A tyrosine on a strand of CmtR, a metal-sensing bacterial transcriptional regulator, is the landmark of this binding site, with arginines and serines on a helix nearby. The binder is a 94-residue miniprotein that lays its β-sheet against them. All structures and effects described here come from computation, and none was measured in an experiment.

The target's sequence is MLTCEKRESALARLGRALADPTRCRILVALLDDVCYPGELASRLGLTRSNVSNHLSCLRGCGLVVATYEGRQVRYALADAHLARALGELVQVVLAVDTDQPCVDDPAPSKAGTAR

The binder starts as GETITFLLENGLFEMFLDEDGKLEGMDFMSRNESLPMFTHVNFPEPVPVSDKDKKKIVEIVKDAAKSKTKEEFVRRFREKLKEYLGSEFSINAN

Here is the predicted structure of the unmutated complex.
Amino acid sequence: MLTCEKRESALARLGRALADPTRCRILVALLDDVCYPGELASRLGLTRSNVSNHLSCLRGCGLVVATYEGRQVRYALADAHLARALGELVQVVLAVDTDQPCVDDPAPSKAGTAR
Amino acid sequence: GETITFLLENGLFEMFLDEDGKLEGMDFMSRNESLPMFTHVNFPEPVPVSDKDKKKIVEIVKDAAKSKTKEEFVRRFREKLKEYLGSEFSINAN
Repeated sequence: MLTCEKRESALARLGRALADPTRCRILVALLDDVCYPGELASRLGLTRSNVSNHLSCLRGCGLVVATYEGRQVRYALADAHLARALGELVQVVLAVDTDQPCVDDPAPSKAGTAR
Repeated sequence: GETITFLLENGLFEMFLDEDGKLEGMDFMSRNESLPMFTHVNFPEPVPVSDKDKKKIVEIVKDAAKSKTKEEFVRRFREKLKEYLGSEFSINAN
């Protein structure tokens, strides 16, 4: 069982990972069982390099796992609880116009910018 | 853009080229548990590379893959890449 401080730290880490729109698109694609970087690039209209950069960040944050399959690598969400949580999060309807800034909105992330 | 894939004895190495043929990133997936399972290199300023440069870069990753620890691999790979290319880049390894 995680302490309260460890759970809060994990949530903050997840929030920072989700702050990038492109990483969100990748996570949703993984939720839909699109598991390979080439397919992610094709389906999302991203360069292979950009997908690889985002997958590296997601793996470093603990949100995805990679499995070596010889000539390619298969990615999946790291945990079934995460997959269920993401499935619920994408259903959320915000009470405000998403173009309005949030009080603590971070600066746009360069790691998330498509080339 | 183009992806060039190299199937190496100890893993899978990929180079990502932009529309002008410049190197913008690289991935290395290792079969060796002493090495990082996944290594990603990003070039914020894409680097012009010839076919000779591509071959040299493959040799650099093969040499670094002889390392006995993850820390040694990252250090050797970073040092050799910087020495040869002279460009700014980042490495993320797990």

What happens when F16E, M29Q and R31F are made together? The binder's Phe16 rests against the target's Arg48, Ser49 and Ser52, Met29 against Tyr68 and Val73, and Arg31 against Tyr68. Predicted binding is far weaker, and the starting design stays. The mutant has no reliable placement on the target. Making the sheet's nonpolar side chains polar may be the cause, but no mutation can be singled out.

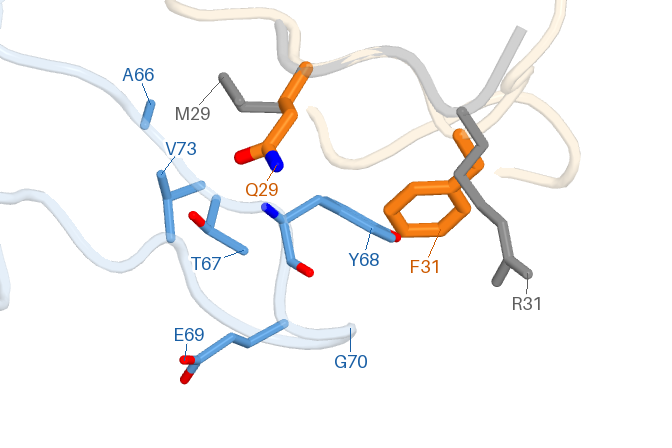
M29Q and R31F, overlaid on the earlier design's pose near the target's Tyr68 and Val73, with old side chains gray, new ones orange and target residues blue. Only one of the repeated predictions is pictured each time, with dashes for its possible hydrogen bonds; the description keeps to bonds found in a majority of the models.

How does R31G fare, removing the loop side chain that leans on the target's Tyr68? It is predicted to bind better and becomes the best design so far. Gly31 only grazes Tyr68, but the binder's Phe38 reaches the target's Ser56, and Asn94 adds a backbone hydrogen bond with Arg59, while His40 loses its bond to Asn53. A more flexible loop may let the sheet settle differently.

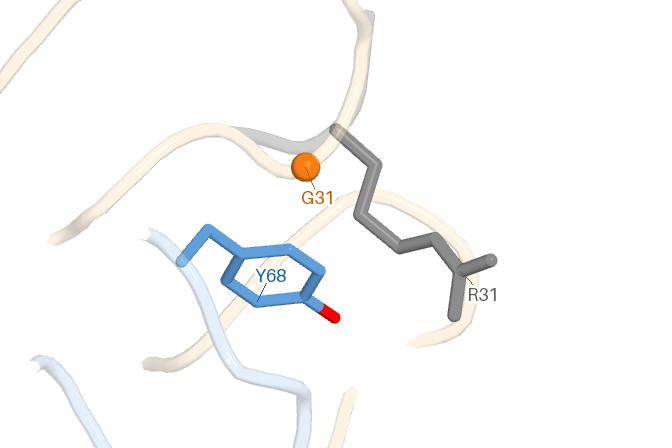
R31G beside the target's Tyr68.

What about combining G11P, E24S and D27N? The binder's Gly11 brushes the target's Tyr68, Glu24 lies against Ser49, and Asp27 forms a salt bridge with Arg48 and a hydrogen bond to Ser52. This mutant is expected to be a much weaker binder and is dropped. No dependable binding pose emerges. Proline can distort a strand, and asparagine cannot make a salt bridge, but these effects cannot be separated here.

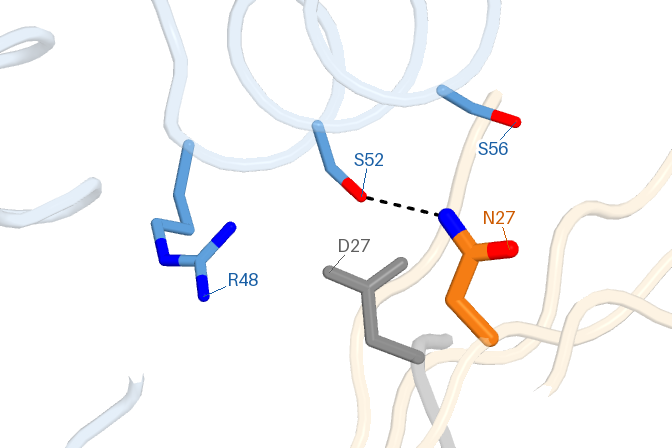
D27N with the target's Arg48, Ser52 and Ser56.

What does E24K do, reversing the charge of the binder residue that lies against the target's Ser49? It is predicted to be strongly deleterious and is not kept. Lys24 hardly reaches Ser49, and the contacts that Phe38 and Asn94 gained with R31G largely disappear. A positive charge probably suits this spot poorly, with the target's Arg48 next door.

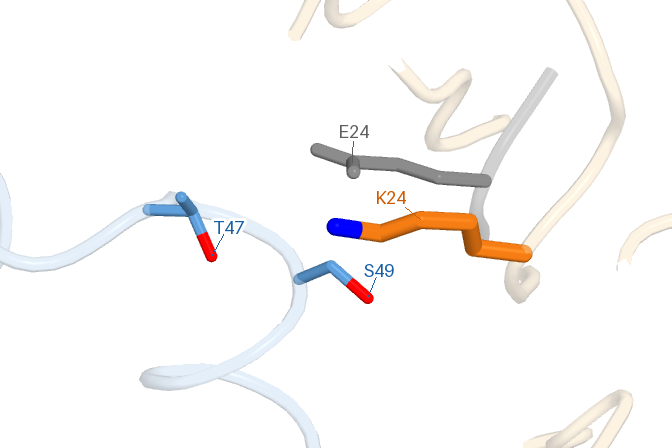
E24K near the target's Thr47 and Ser49.

And L7W, M29Y and N92S in one mutant? The binder's Leu7 touches the target's Arg71, Met29 sits against Ala66, Tyr68 and Val73, and Asn92 hydrogen bonds to Ser56. Predicted binding is stronger, and all three mutations are carried forward. Trp7 lies along Arg71 and hydrogen bonds to its backbone, Tyr29 meets Val73 and Tyr75 and hydrogen bonds to the latter, and Ser92 keeps the bond to Ser56. Both new rings offer a broad surface along with a polar group, though this mutant alone cannot assign the credit.

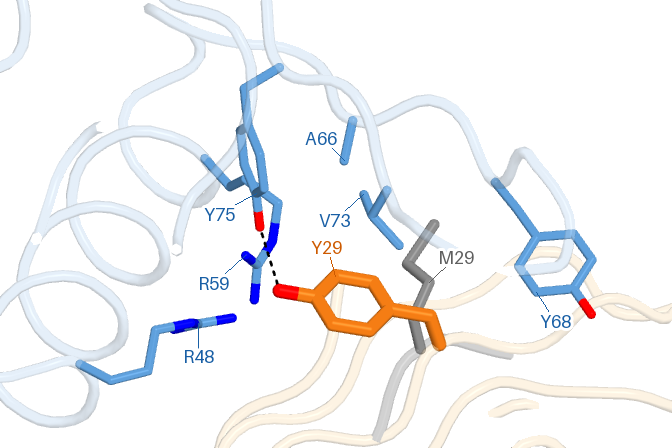
M29Y among the target's Ala66, Tyr68, Val73 and Tyr75.

What comes of E33P, at a binder loop position with no lasting target contact? The mutant is predicted to bind worse, so Glu33 stays. Pro33 makes no lasting contact either. Elsewhere, Gly11 gains a backbone hydrogen bond with the target's Tyr68, but Leu12 leaves that ring and Asn94 leaves Arg59. Proline's rigid backbone may shift the loop and its adjoining strands.

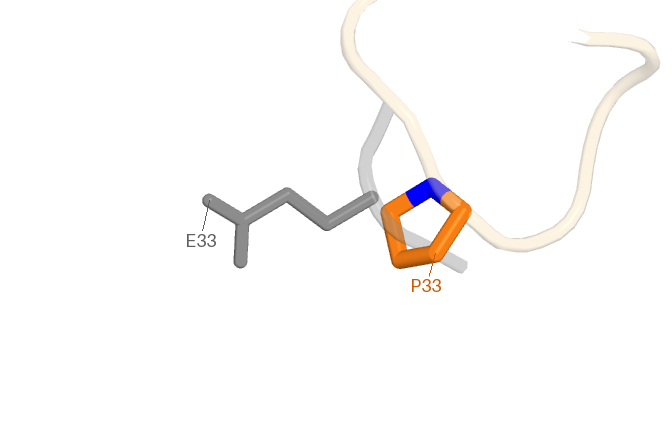
E33P, with no target residue close enough to draw.

How does Y29F compare? The binder's Tyr29 nestles against the target's Val73 and Tyr75 and hydrogen bonds to Tyr75. The mutation is predicted to be deleterious, and tyrosine is retained. Phe29 touches the same residues but lacks the hydroxyl, which suggests that the hydrogen bond adds something the ring alone cannot supply.

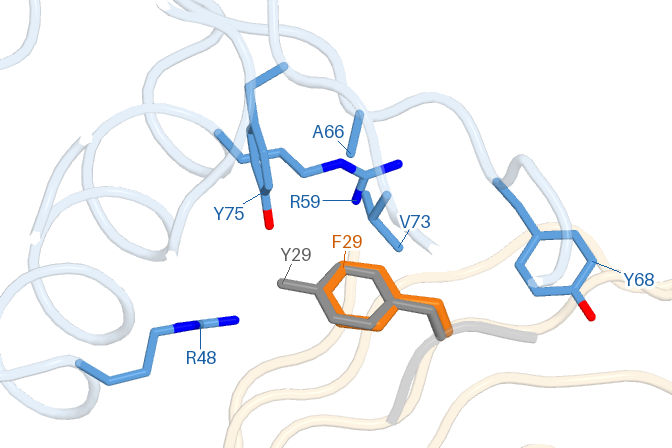
Y29F beside the target's Val73 and Tyr75.

What is the effect of S87V, in a binder loop that makes no regular contact with the target at this position? Predicted binding is essentially unchanged, and the best design so far keeps its serine. Val87 also stays clear of the target, so its added hydrophobic surface presumably has nothing to meet.

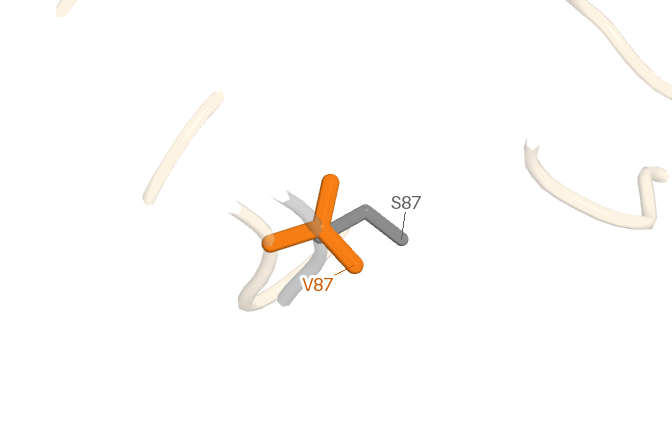
S87V, with no target residue near enough to show.

What follows from L12W, where the binder's leucine touches the target's Tyr68 and Gln72? This mutant is predicted to bind far worse and is set aside. Trp12 lies against Arg71, Gln72 and Val73 instead of Tyr68. The binder's Trp7 loses its hydrogen bond to the Arg71 backbone, and Tyr29 loses its bond to Tyr75. The wide, rigid indole seems to push its neighbors out of position.

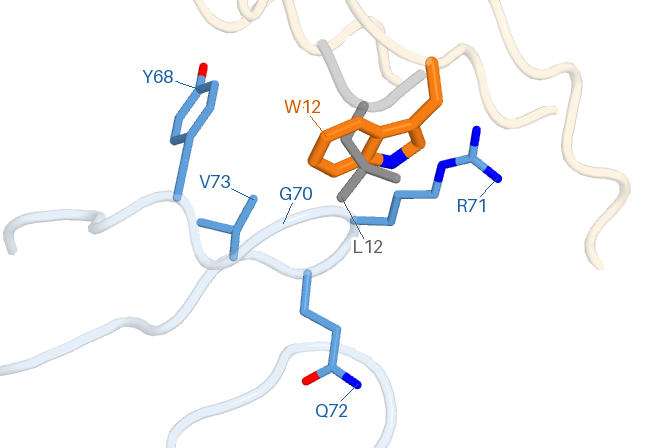
L12W with the target's Tyr68, Arg71, Gln72 and Val73.

What if G31R puts arginine back where the binder's glycine only skims the target's Tyr68? The result is expected to be a stronger binder, and it becomes the best design so far. Arg31 lies against Tyr68 and hydrogen bonds to the backbone of Gly70. The binder's Leu12 and Tyr29 both gain backbone hydrogen bonds with Tyr68, although Trp7 loses its bond to Arg71. Removing this arginine was favorable earlier, so its value apparently depends on its surroundings, perhaps on the newly arrived Tyr29.

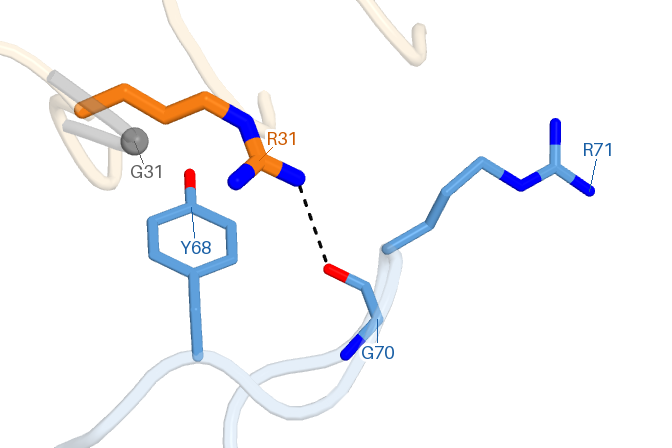
G31R beside the target's Tyr68, Gly70 and Arg71.

How do E14D, Y29K and F38L act together? The binder's Glu14 forms a salt bridge with the target's Arg48, Tyr29 engages Tyr68, Val73 and Tyr75, and Phe38 covers Ser52, Leu55 and Ser56. Predicted binding is much weaker, and none of the three is kept. The mutant cannot be placed on the target with any certainty. A shorter acid, a charge in a largely nonpolar patch and a smaller cover for the helix could each contribute.

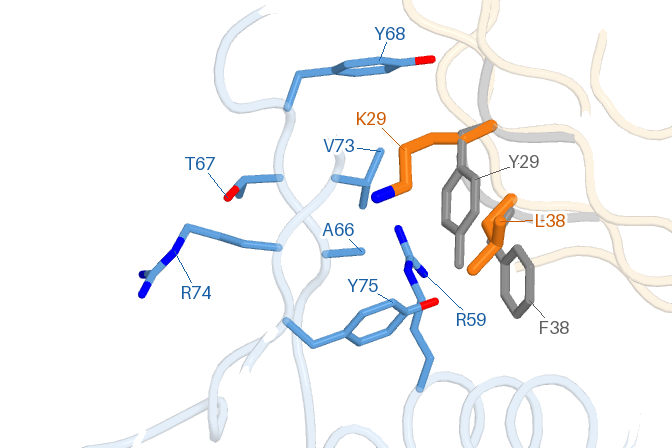
Y29K and F38L, overlaid on the earlier design's pose near the target's Arg59, Tyr68, Val73 and Tyr75.

What does Y29M do on its own? It restores the starting methionine where the binder's tyrosine contacts the target's Tyr68, Val73 and Tyr75. The mutation is predicted to be strongly deleterious, so Tyr29 remains. Met29 keeps the backbone hydrogen bond with Tyr68 and still touches Tyr68 and Val73, but all contact with Tyr75 is gone, and the binder's Phe38 slides off Ser52 and Leu55. Together with Y29F, this suggests that both ring and hydroxyl count, and that M29Y contributed to the earlier gain.

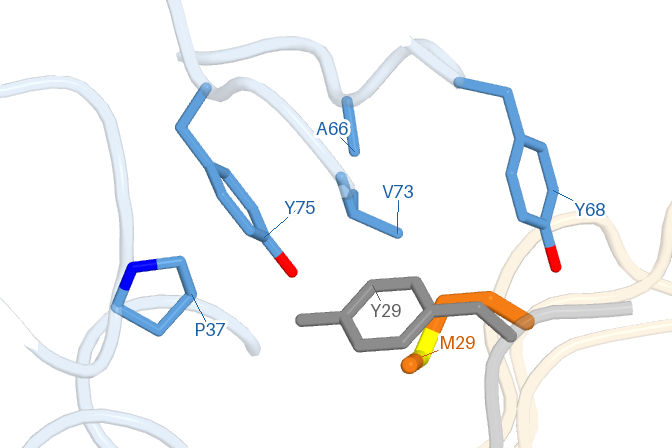
Y29M among the target's Tyr68, Val73 and Tyr75.

What changes with S92T, at the binder serine that hydrogen bonds to the target's Ser56? It is predicted to be neutral, and serine stays. Thr92 makes the same bond, so there appears to be room for its methyl group. The binder's Asn42 loses a hydrogen bond to Ser49 at no evident cost.

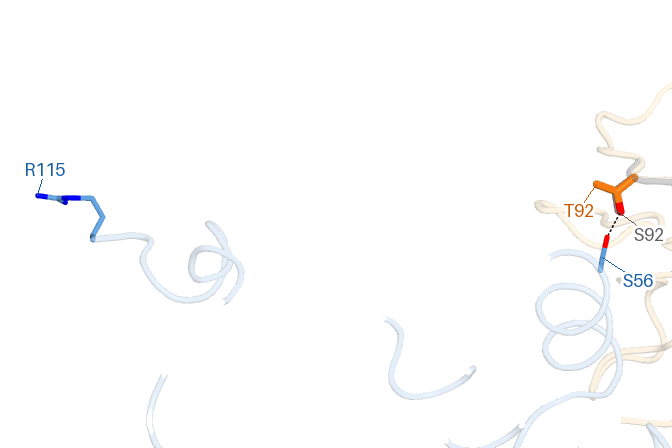
S92T with the target's Ser56 and Arg115.

And S92N, which returns that same partner of the target's Ser56 to asparagine? The mutant is predicted to bind about as well, and the best design so far is unchanged. Asn92 makes only glancing contact with Ser56, and the binder's Asn42 again lets go of Ser49. The bond to Ser56 therefore seems dispensable, and N92S probably added little earlier.

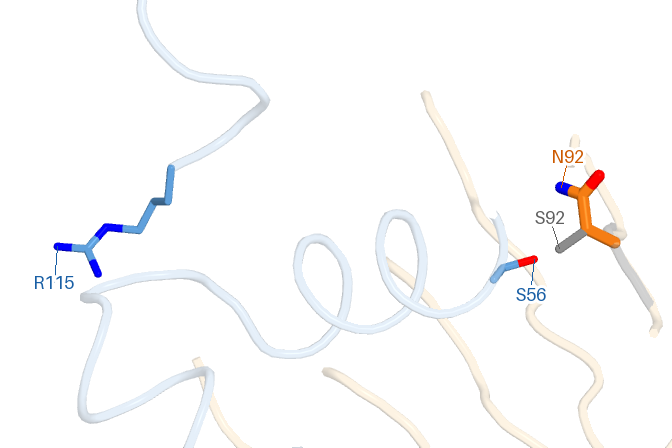
S92N with the target's Ser56 and Arg115.

How does D27G turn out? The binder's Asp27 pairs with the target's Arg48 through a salt bridge and hydrogen bonds to Ser52. Predicted binding is weaker, and the aspartate is kept. Gly27 has no persistent target contact. The binder's Phe16 and His40 pick up contacts with Ser52, but these apparently cannot replace the charge pair. Glycine may also loosen the strand.

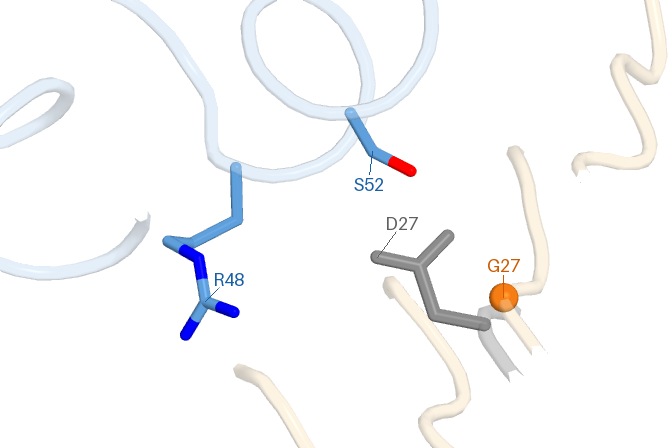
D27G near the target's Arg48 and Ser52.

What about L12R? The binder's Leu12 touches the target's Tyr68 and Val73 and shares a backbone hydrogen bond with Tyr68. The mutation is predicted to be neutral and is not adopted. Arg12 preserves both interactions with Tyr68 and trades the Val73 contact for a hydrogen bond to the backbone of Arg71. Unlike tryptophan, a slim, flexible side chain seems able to fit here, even with a charge.

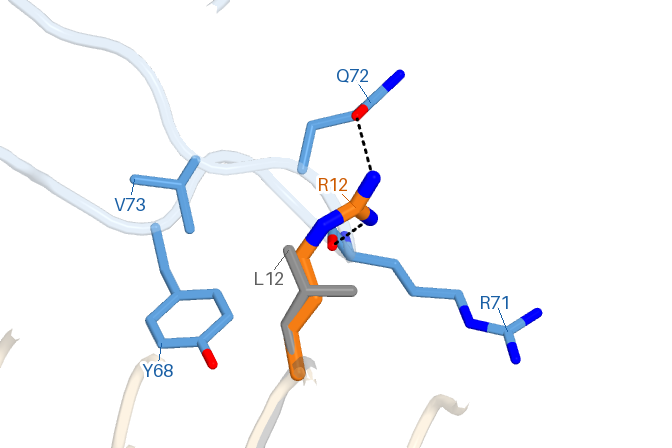
L12R with the target's Tyr68, Arg71, Gln72 and Val73.

The best design overall carries L7W, M29Y and N92S, with Arg31 back in place. It is predicted to bind far better than the starting design, and its interface is modelled with confidence.

Its sequence is GETITFWLENGLFEMFLDEDGKLEGMDFYSRNESLPMFTHVNFPEPVPVSDKDKKKIVEIVKDAAKSKTKEEFVRRFREKLKEYLGSEFSISAN

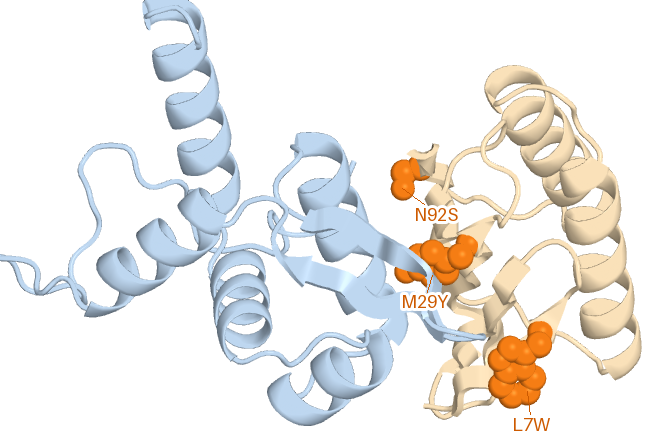
The whole final complex, with the target pale blue, the binder pale orange and the side chains that differ from the start as orange spheres.

So what does this target want from a binder? On the target's strands, the predictions favor tyrosine at binder position 29, with its ring against Tyr68, Val73 and Tyr75 and its hydroxyl bonded to Tyr75. In that setting they favor arginine at 31, reaching Tyr68 and the Gly70 backbone, and a slender leucine or arginine at 12. The binder's Trp7 and Met37 extend this patch, though neither is tested alone.

On the target's helix, the predictions favor aspartate at binder position 27, facing Arg48 and Ser52, and glutamate over lysine at 24. The binder's Glu14 also pairs with Arg48, while Phe16 and Phe38 cover the helix, but these three are changed only in combination. Position 92 accepts serine, threonine or asparagine, and valine at 87 makes little difference. The predictions argue against tryptophan at 12, a positive charge at 24, glycine at 27, proline at 33, and any replacement at 29 that gives up the hydrogen bond to the target's Tyr75.